Researcher: The target is a TenA/THI-4 family protein from Alphaproteobacteria, possibly just one domain of it.

Target sequence: MQDEDIKLLRRIAAGGGRKYTAGNIDRSRYDRLVDLGWLTPFKTNISDVEYHVTEKGRATSTANVHD

Starting nanobody: DVQLVESGGGLVQAGGSLRLSCAASGFTFSDYAMYWGRQAPGKGREWVSGINPDSSRTAYAKSVKGRFTISRDNAKNTLYLQMNNLKPEDTALYYCARLRGKSVLDFYWGQGTQVTVSS

The predicted pose of the binder on its target:
Amino acid sequence: MQDEDIKLLRRIAAGGGRKYTAGNIDRSRYDRLVDLGWLTPFKTNISDVEYHVTEKGRATSTANVHD
Amino acid sequence: DVQLVESGGGLVQAGGSLRLSCAASGFTFSDYAMYWGRQAPGKGREWVSGINPDSSRTAYAKSVKGRFTISRDNAKNTLYLQMNNLKPEDTALYYCARLRGKSVLDFYWGQGTQVTVSS
């Protein structure tokens, strides 16, 4: 269980479903969400990436209860 | 397997126009952002332009903004680059590209199509 992953996903979803990231940063937490299929990256130039919440990511951000 | 095949390159005079195409196969094209890169003789590969899956976002290198237009047709699995007002410094091998996976630094590249702009 990646509690921090769900928190990050929900934060991005609540912020309009897109997260702009600039420059040379540690992208490991975003890369993990891309691997899970919750985000998709879009390079806006050589150094910057905008992440977008996917359909799967939105569903995951709102669906935490199973019965 | 991922395949990207560029076409539409050629010899053109300065001020002219060309439209490049990239036929994509081996993946669900409509799920991925797509990019153009280029490599001029004796130089490294340069990022040129990008477009997201639904075409709502586009991005361009400063050197081509206002002259080049990226577009895509998801029904045809094809990426395009309309190049207007071409200049000799646009001479390069032009590559279609997709990110390889979770890393935003790795790309699948096509074989390239040559664009040569004469003065």

Which site are we looking at?

Modeller: A patch formed by part of a helix and the neighbouring strands. Every structure and every effect on binding here is computed rather than measured. Numbering runs sequentially along each chain and follows no antibody scheme.

Researcher: The first trial is Y35K, in the binder's CDR1. What does the tyrosine touch, and what happens?

Modeller: The starting design has no reliable placement on the target, so its contacts are unknown. Computed binding goes down, and the swap is dropped. The lysine variant cannot be placed reliably either, which leaves the cause open.

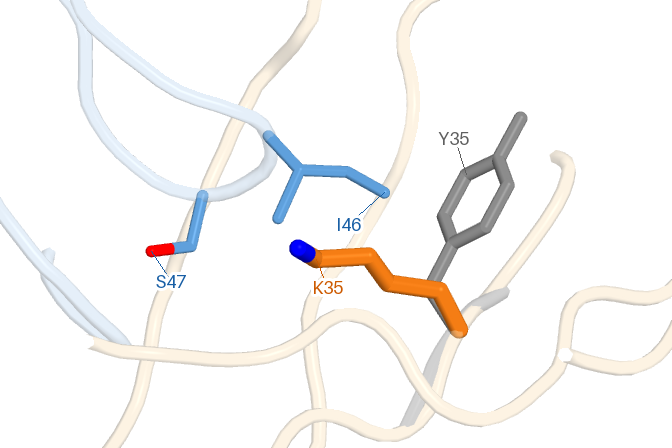
Y35K with the old binder laid onto the new pose, showing the old side chain in gray, the new one in orange and target I46 and S47 in blue. The close-ups each come from a single predicted structure, whose polar contacts are dashed; the description keeps to bonds found in a majority of the models.

Researcher: What about R57Y, in CDR2?

Modeller: The arginine's partners are likewise unknown. Computed binding stays about level, so R57 remains. Trading its charge for an aromatic ring leaves the pose uncertain.

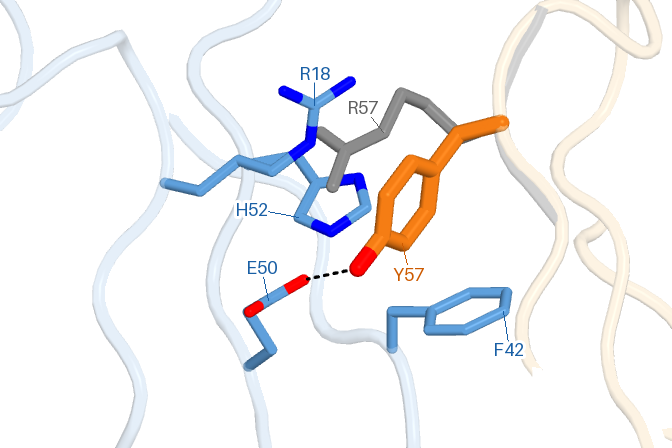
R57Y with target R18, F42, E50 and H52, the old binder laid onto the new pose.

Researcher: And L99F, in CDR3?

Modeller: No contacts can be assigned to the leucine. The calculation sees little difference, and the starting design stands. The larger side chain brings no trustworthy pose either.

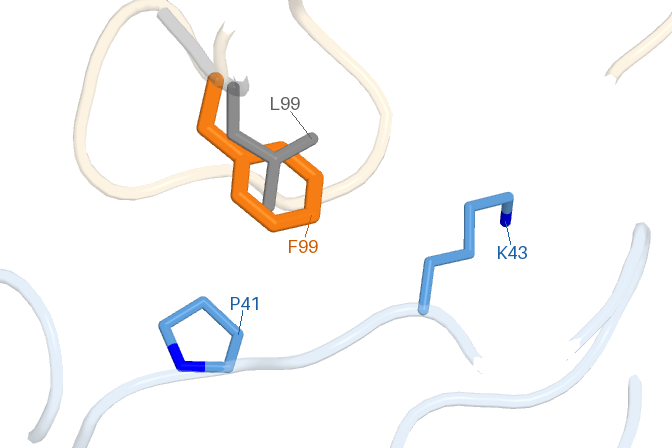
L99F with target P41 and K43.

Researcher: What does K102P do in the same loop?

Modeller: It replaces a lysine with no established partners. The variant outperforms the start in silico and becomes the best design so far. There is now a credible pose, with P102 resting against D31, V34 and D35 on the target's helix. Proline restricts the backbone, so it may hold CDR3 in a shape that fits there.

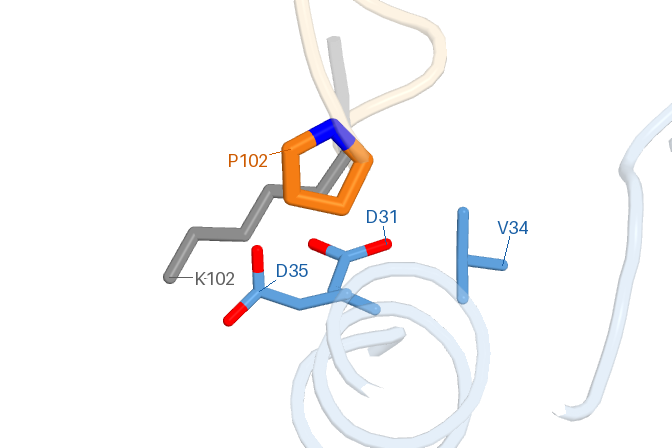
K102P with target D31, V34 and D35.

Researcher: With P102 carried forward, how does L105M fare?

Modeller: This CDR3 leucine has no consistent contact with the target. Predicted binding is essentially unchanged, and the leucine stays. Methionine finds no lasting partner either, which probably explains the indifference.

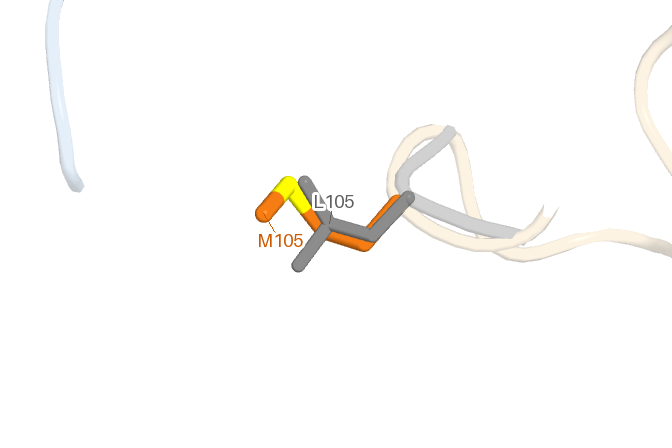
L105M, with no target residue close enough to be drawn.

Researcher: Back in CDR1, what about Y35Q?

Modeller: In the best design so far, Y35 lies against target F42 and K43 and hydrogen-bonds to the K43 backbone. The swap is strongly disfavored by the calculation and is discarded. The binder no longer has a dependable pose. Glutamine can form hydrogen bonds, but it probably lacks the reach and flat surface of tyrosine.

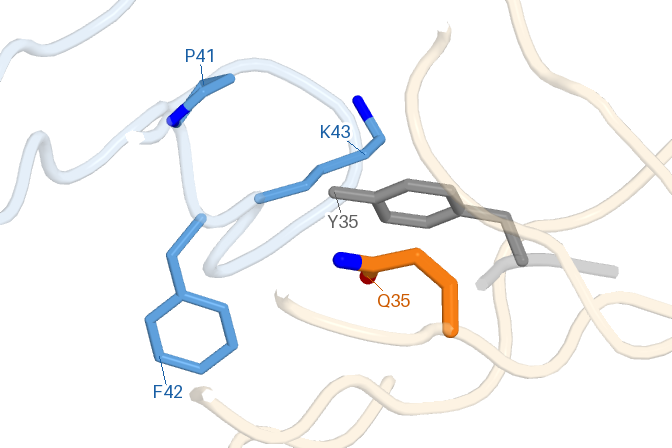
Y35Q with target P41, F42 and K43.

Researcher: The next trial pairs N52M in CDR2 with R100K in CDR3. What happens?

Modeller: Beforehand, N52 touches target F42, while R100 has no regular partner. Together the swaps are predicted to boost binding, and both are kept. M52 reaches target T40, F42 and H52, the binder's P53 gains contact with T40, and K100 remains unengaged. Broader packing across the strands is a plausible reason, though this trial cannot separate the two swaps.

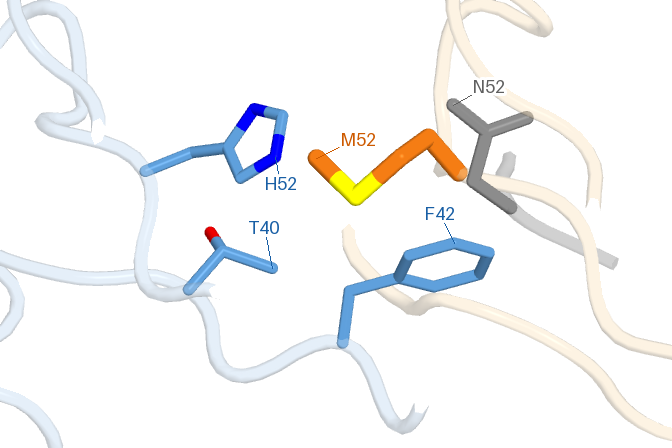
N52M with target T40, F42 and H52.

Researcher: What follows from L99R?

Modeller: In this pose, the CDR3 leucine sits against target P41. Computed binding goes up, making this the best design so far. Arginine keeps the P41 contact, while target K43 gains the binder's framework W47 as a partner and loses its F107. The arginine's long carbon stem can pack much as leucine does, but no salt bridge appears, and the contacts do not clearly explain the gain.

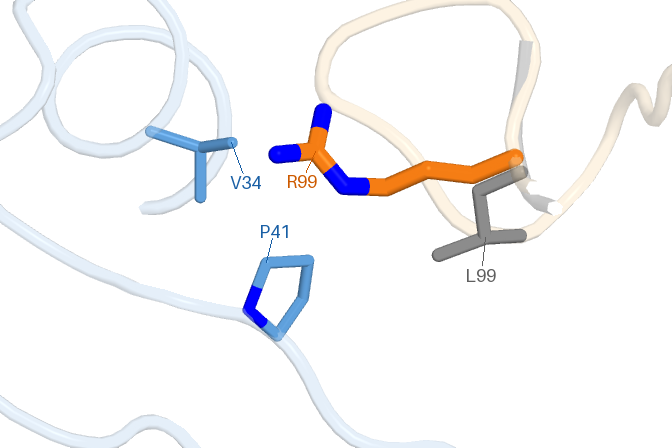
L99R with target V34 and P41.

Researcher: And M52N, which restores the original residue?

Modeller: The methionine spans target T40, F42 and H52. The reversal underperforms in silico, so M52 stays. Asparagine retains only F42, and the binder's R57 comes near the similarly charged target R18. Because this swap stands alone, it shows that methionine contributes to the prediction, probably by covering more of the strand surface.

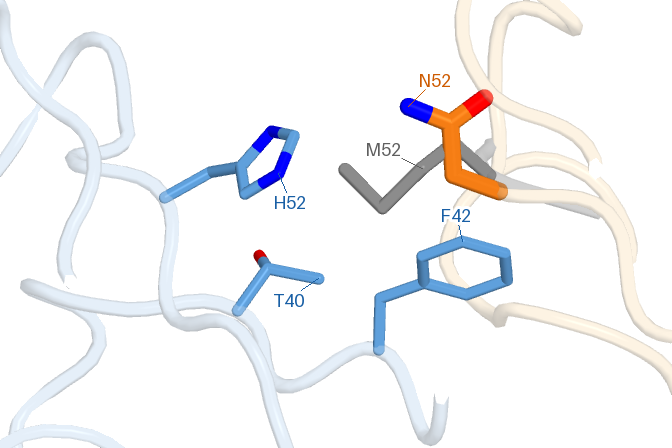
M52N with target T40, F42 and H52.

Researcher: How about V104P, in CDR3?

Modeller: The valine nestles among target P41, K43 and V49. The calculation rates the two designs about equally, and valine is retained. Proline keeps P41 and V49 and exchanges K43 for target R27. Elsewhere, binder F107 regains K43 and binder R57 approaches the positive target R18. Either compact nonpolar residue seems able to fill this spot.

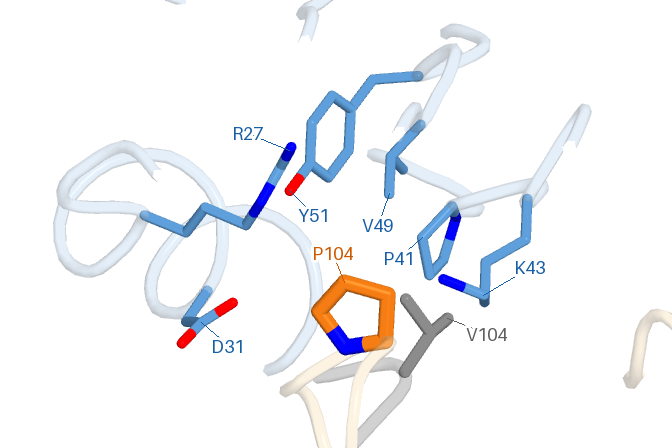
V104P with target R27, D31, P41, K43, V49 and Y51.

Researcher: What does I51Y do in CDR2?

Modeller: The isoleucine only grazes target F42. Computed binding goes down sharply, and the swap is rejected. Tyrosine makes the same marginal contact, so the interface does not explain the loss. The bulky ring might disturb the nanobody's own packing beneath CDR2.

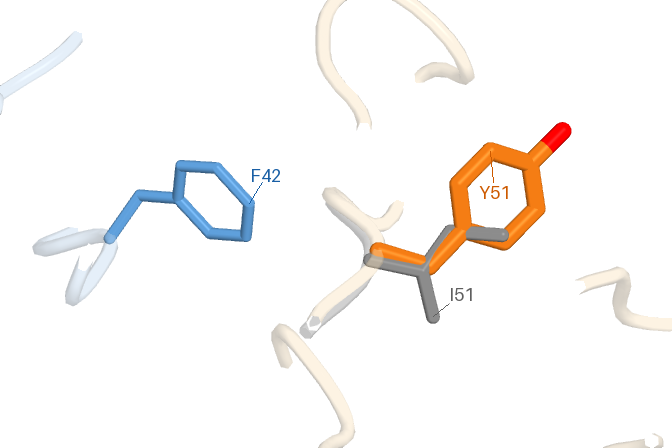
I51Y with target F42.

Researcher: And Y35W?

Modeller: The CDR1 tyrosine still leans on target F42 and K43, with its hydrogen bond to the K43 backbone. Tryptophan is predicted to diminish binding, so Y35 stays. The new ring preserves those interactions, but binder W47 loses touch with K43. An aromatic residue seems to suit this position, although the larger one may crowd its neighbours.

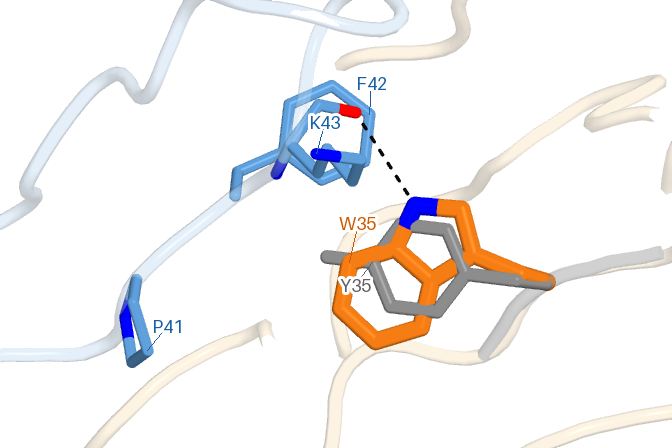
Y35W with target P41, F42 and K43.

Researcher: What happens with V104D?

Modeller: This again replaces the CDR3 valine that meets target P41, K43 and V49. The variant underperforms by a wide margin in silico and is set aside. Aspartate makes no persistent contact, binder W47 loses target K43, and binder P102 loses target D35. New contacts form from binder R57 to target H52 and from binder S103 to target D31. Burying a charge against a largely nonpolar patch is costly, which may push the loop out of place.

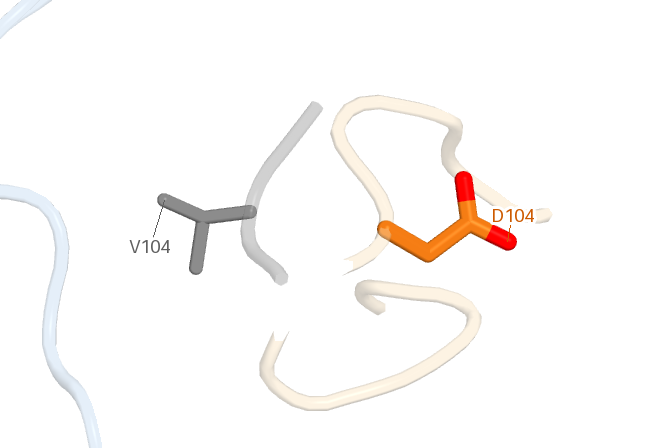
V104D with the old binder laid onto the new pose and no target residue close enough to be drawn.

Researcher: How does I51L compare?

Modeller: The CDR2 isoleucine, as before, just brushes target F42. Predicted binding holds about steady, and I51 is kept. Leucine touches F42 just as lightly. Taken with the tyrosine result, this suggests a structural position suited to a medium-sized aliphatic side chain.

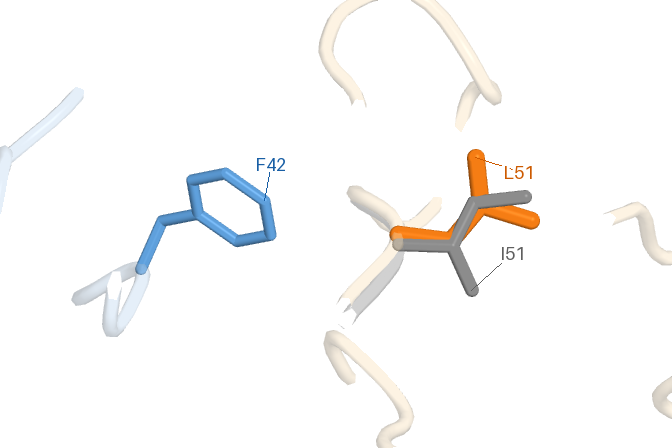
I51L with target F42.

Researcher: What about its neighbour, with G50Y?

Modeller: This CDR2 glycine makes only glancing contact with target F42. The calculation heavily disfavors the swap, so glycine remains. The variant cannot be placed with any confidence. There is probably too little room for a ring where the binder approaches the strands.

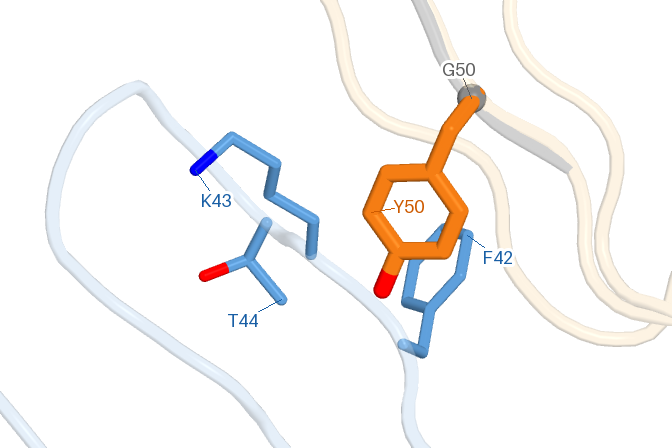
G50Y with target F42, K43 and T44, the variant laid onto the earlier design's pose.

Researcher: And M52I?

Modeller: The CDR2 methionine covers target T40, F42 and H52. Computed binding goes down, and the swap is not adopted. Isoleucine holds F42 and H52 but misses T40, while binder R57 meets target H52 and nears the like charge of target R18. Asparagine also misses T40, so methionine's reach appears to matter along with its nonpolar character.

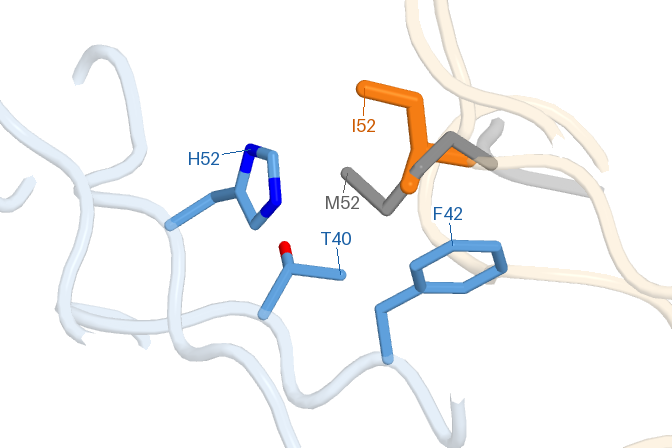
M52I with target T40, F42 and H52.

Researcher: Which design is best overall?

Modeller: The one carrying N52M, L99R, R100K and K102P. It far outperforms the start in silico, and its predicted interface is moderately confident.

Final sequence: DVQLVESGGGLVQAGGSLRLSCAASGFTFSDYAMYWGRQAPGKGREWVSGIMPDSSRTAYAKSVKGRFTISRDNAKNTLYLQMNNLKPEDTALYYCARRKGPSVLDFYWGQGTQVTVSS

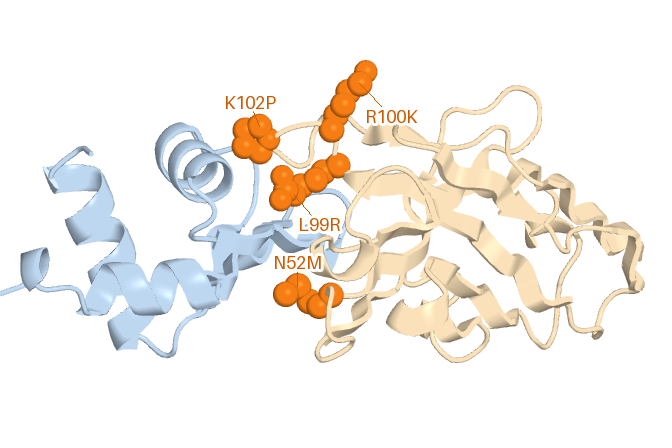
The whole final complex, with the target pale blue, the binder pale orange and the side chains that differ from the start as orange spheres.

Researcher: So what does this target want from a binder?

Modeller: The predictions favor close packing around target F42 and K43. At binder position 35 they prefer tyrosine, which offers a ring and a hydrogen bond to the target backbone. At 52 they prefer long, flexible methionine, reaching target T40, F42 and H52. Binder W47, P53, R57 and A59 add contacts along the strands, and R57 forms a salt bridge with target E50, though no trial tests these residues in the settled pose.

In CDR3, the predictions favor proline at 102 against the target's helix, arginine at 99 beside target P41, and a compact nonpolar residue at 104, either valine or proline. Positions 100 and 105 make no regular contact, and the effect of R100K alone is unknown.

The calculation argues against aspartate at 104, glutamine, lysine or tryptophan at 35, and the shorter asparagine or isoleucine at 52. It also disfavors a bulky ring at 50 or 51. Those positions hardly meet the target, yet the predictions favor keeping glycine at 50 and isoleucine or leucine at 51.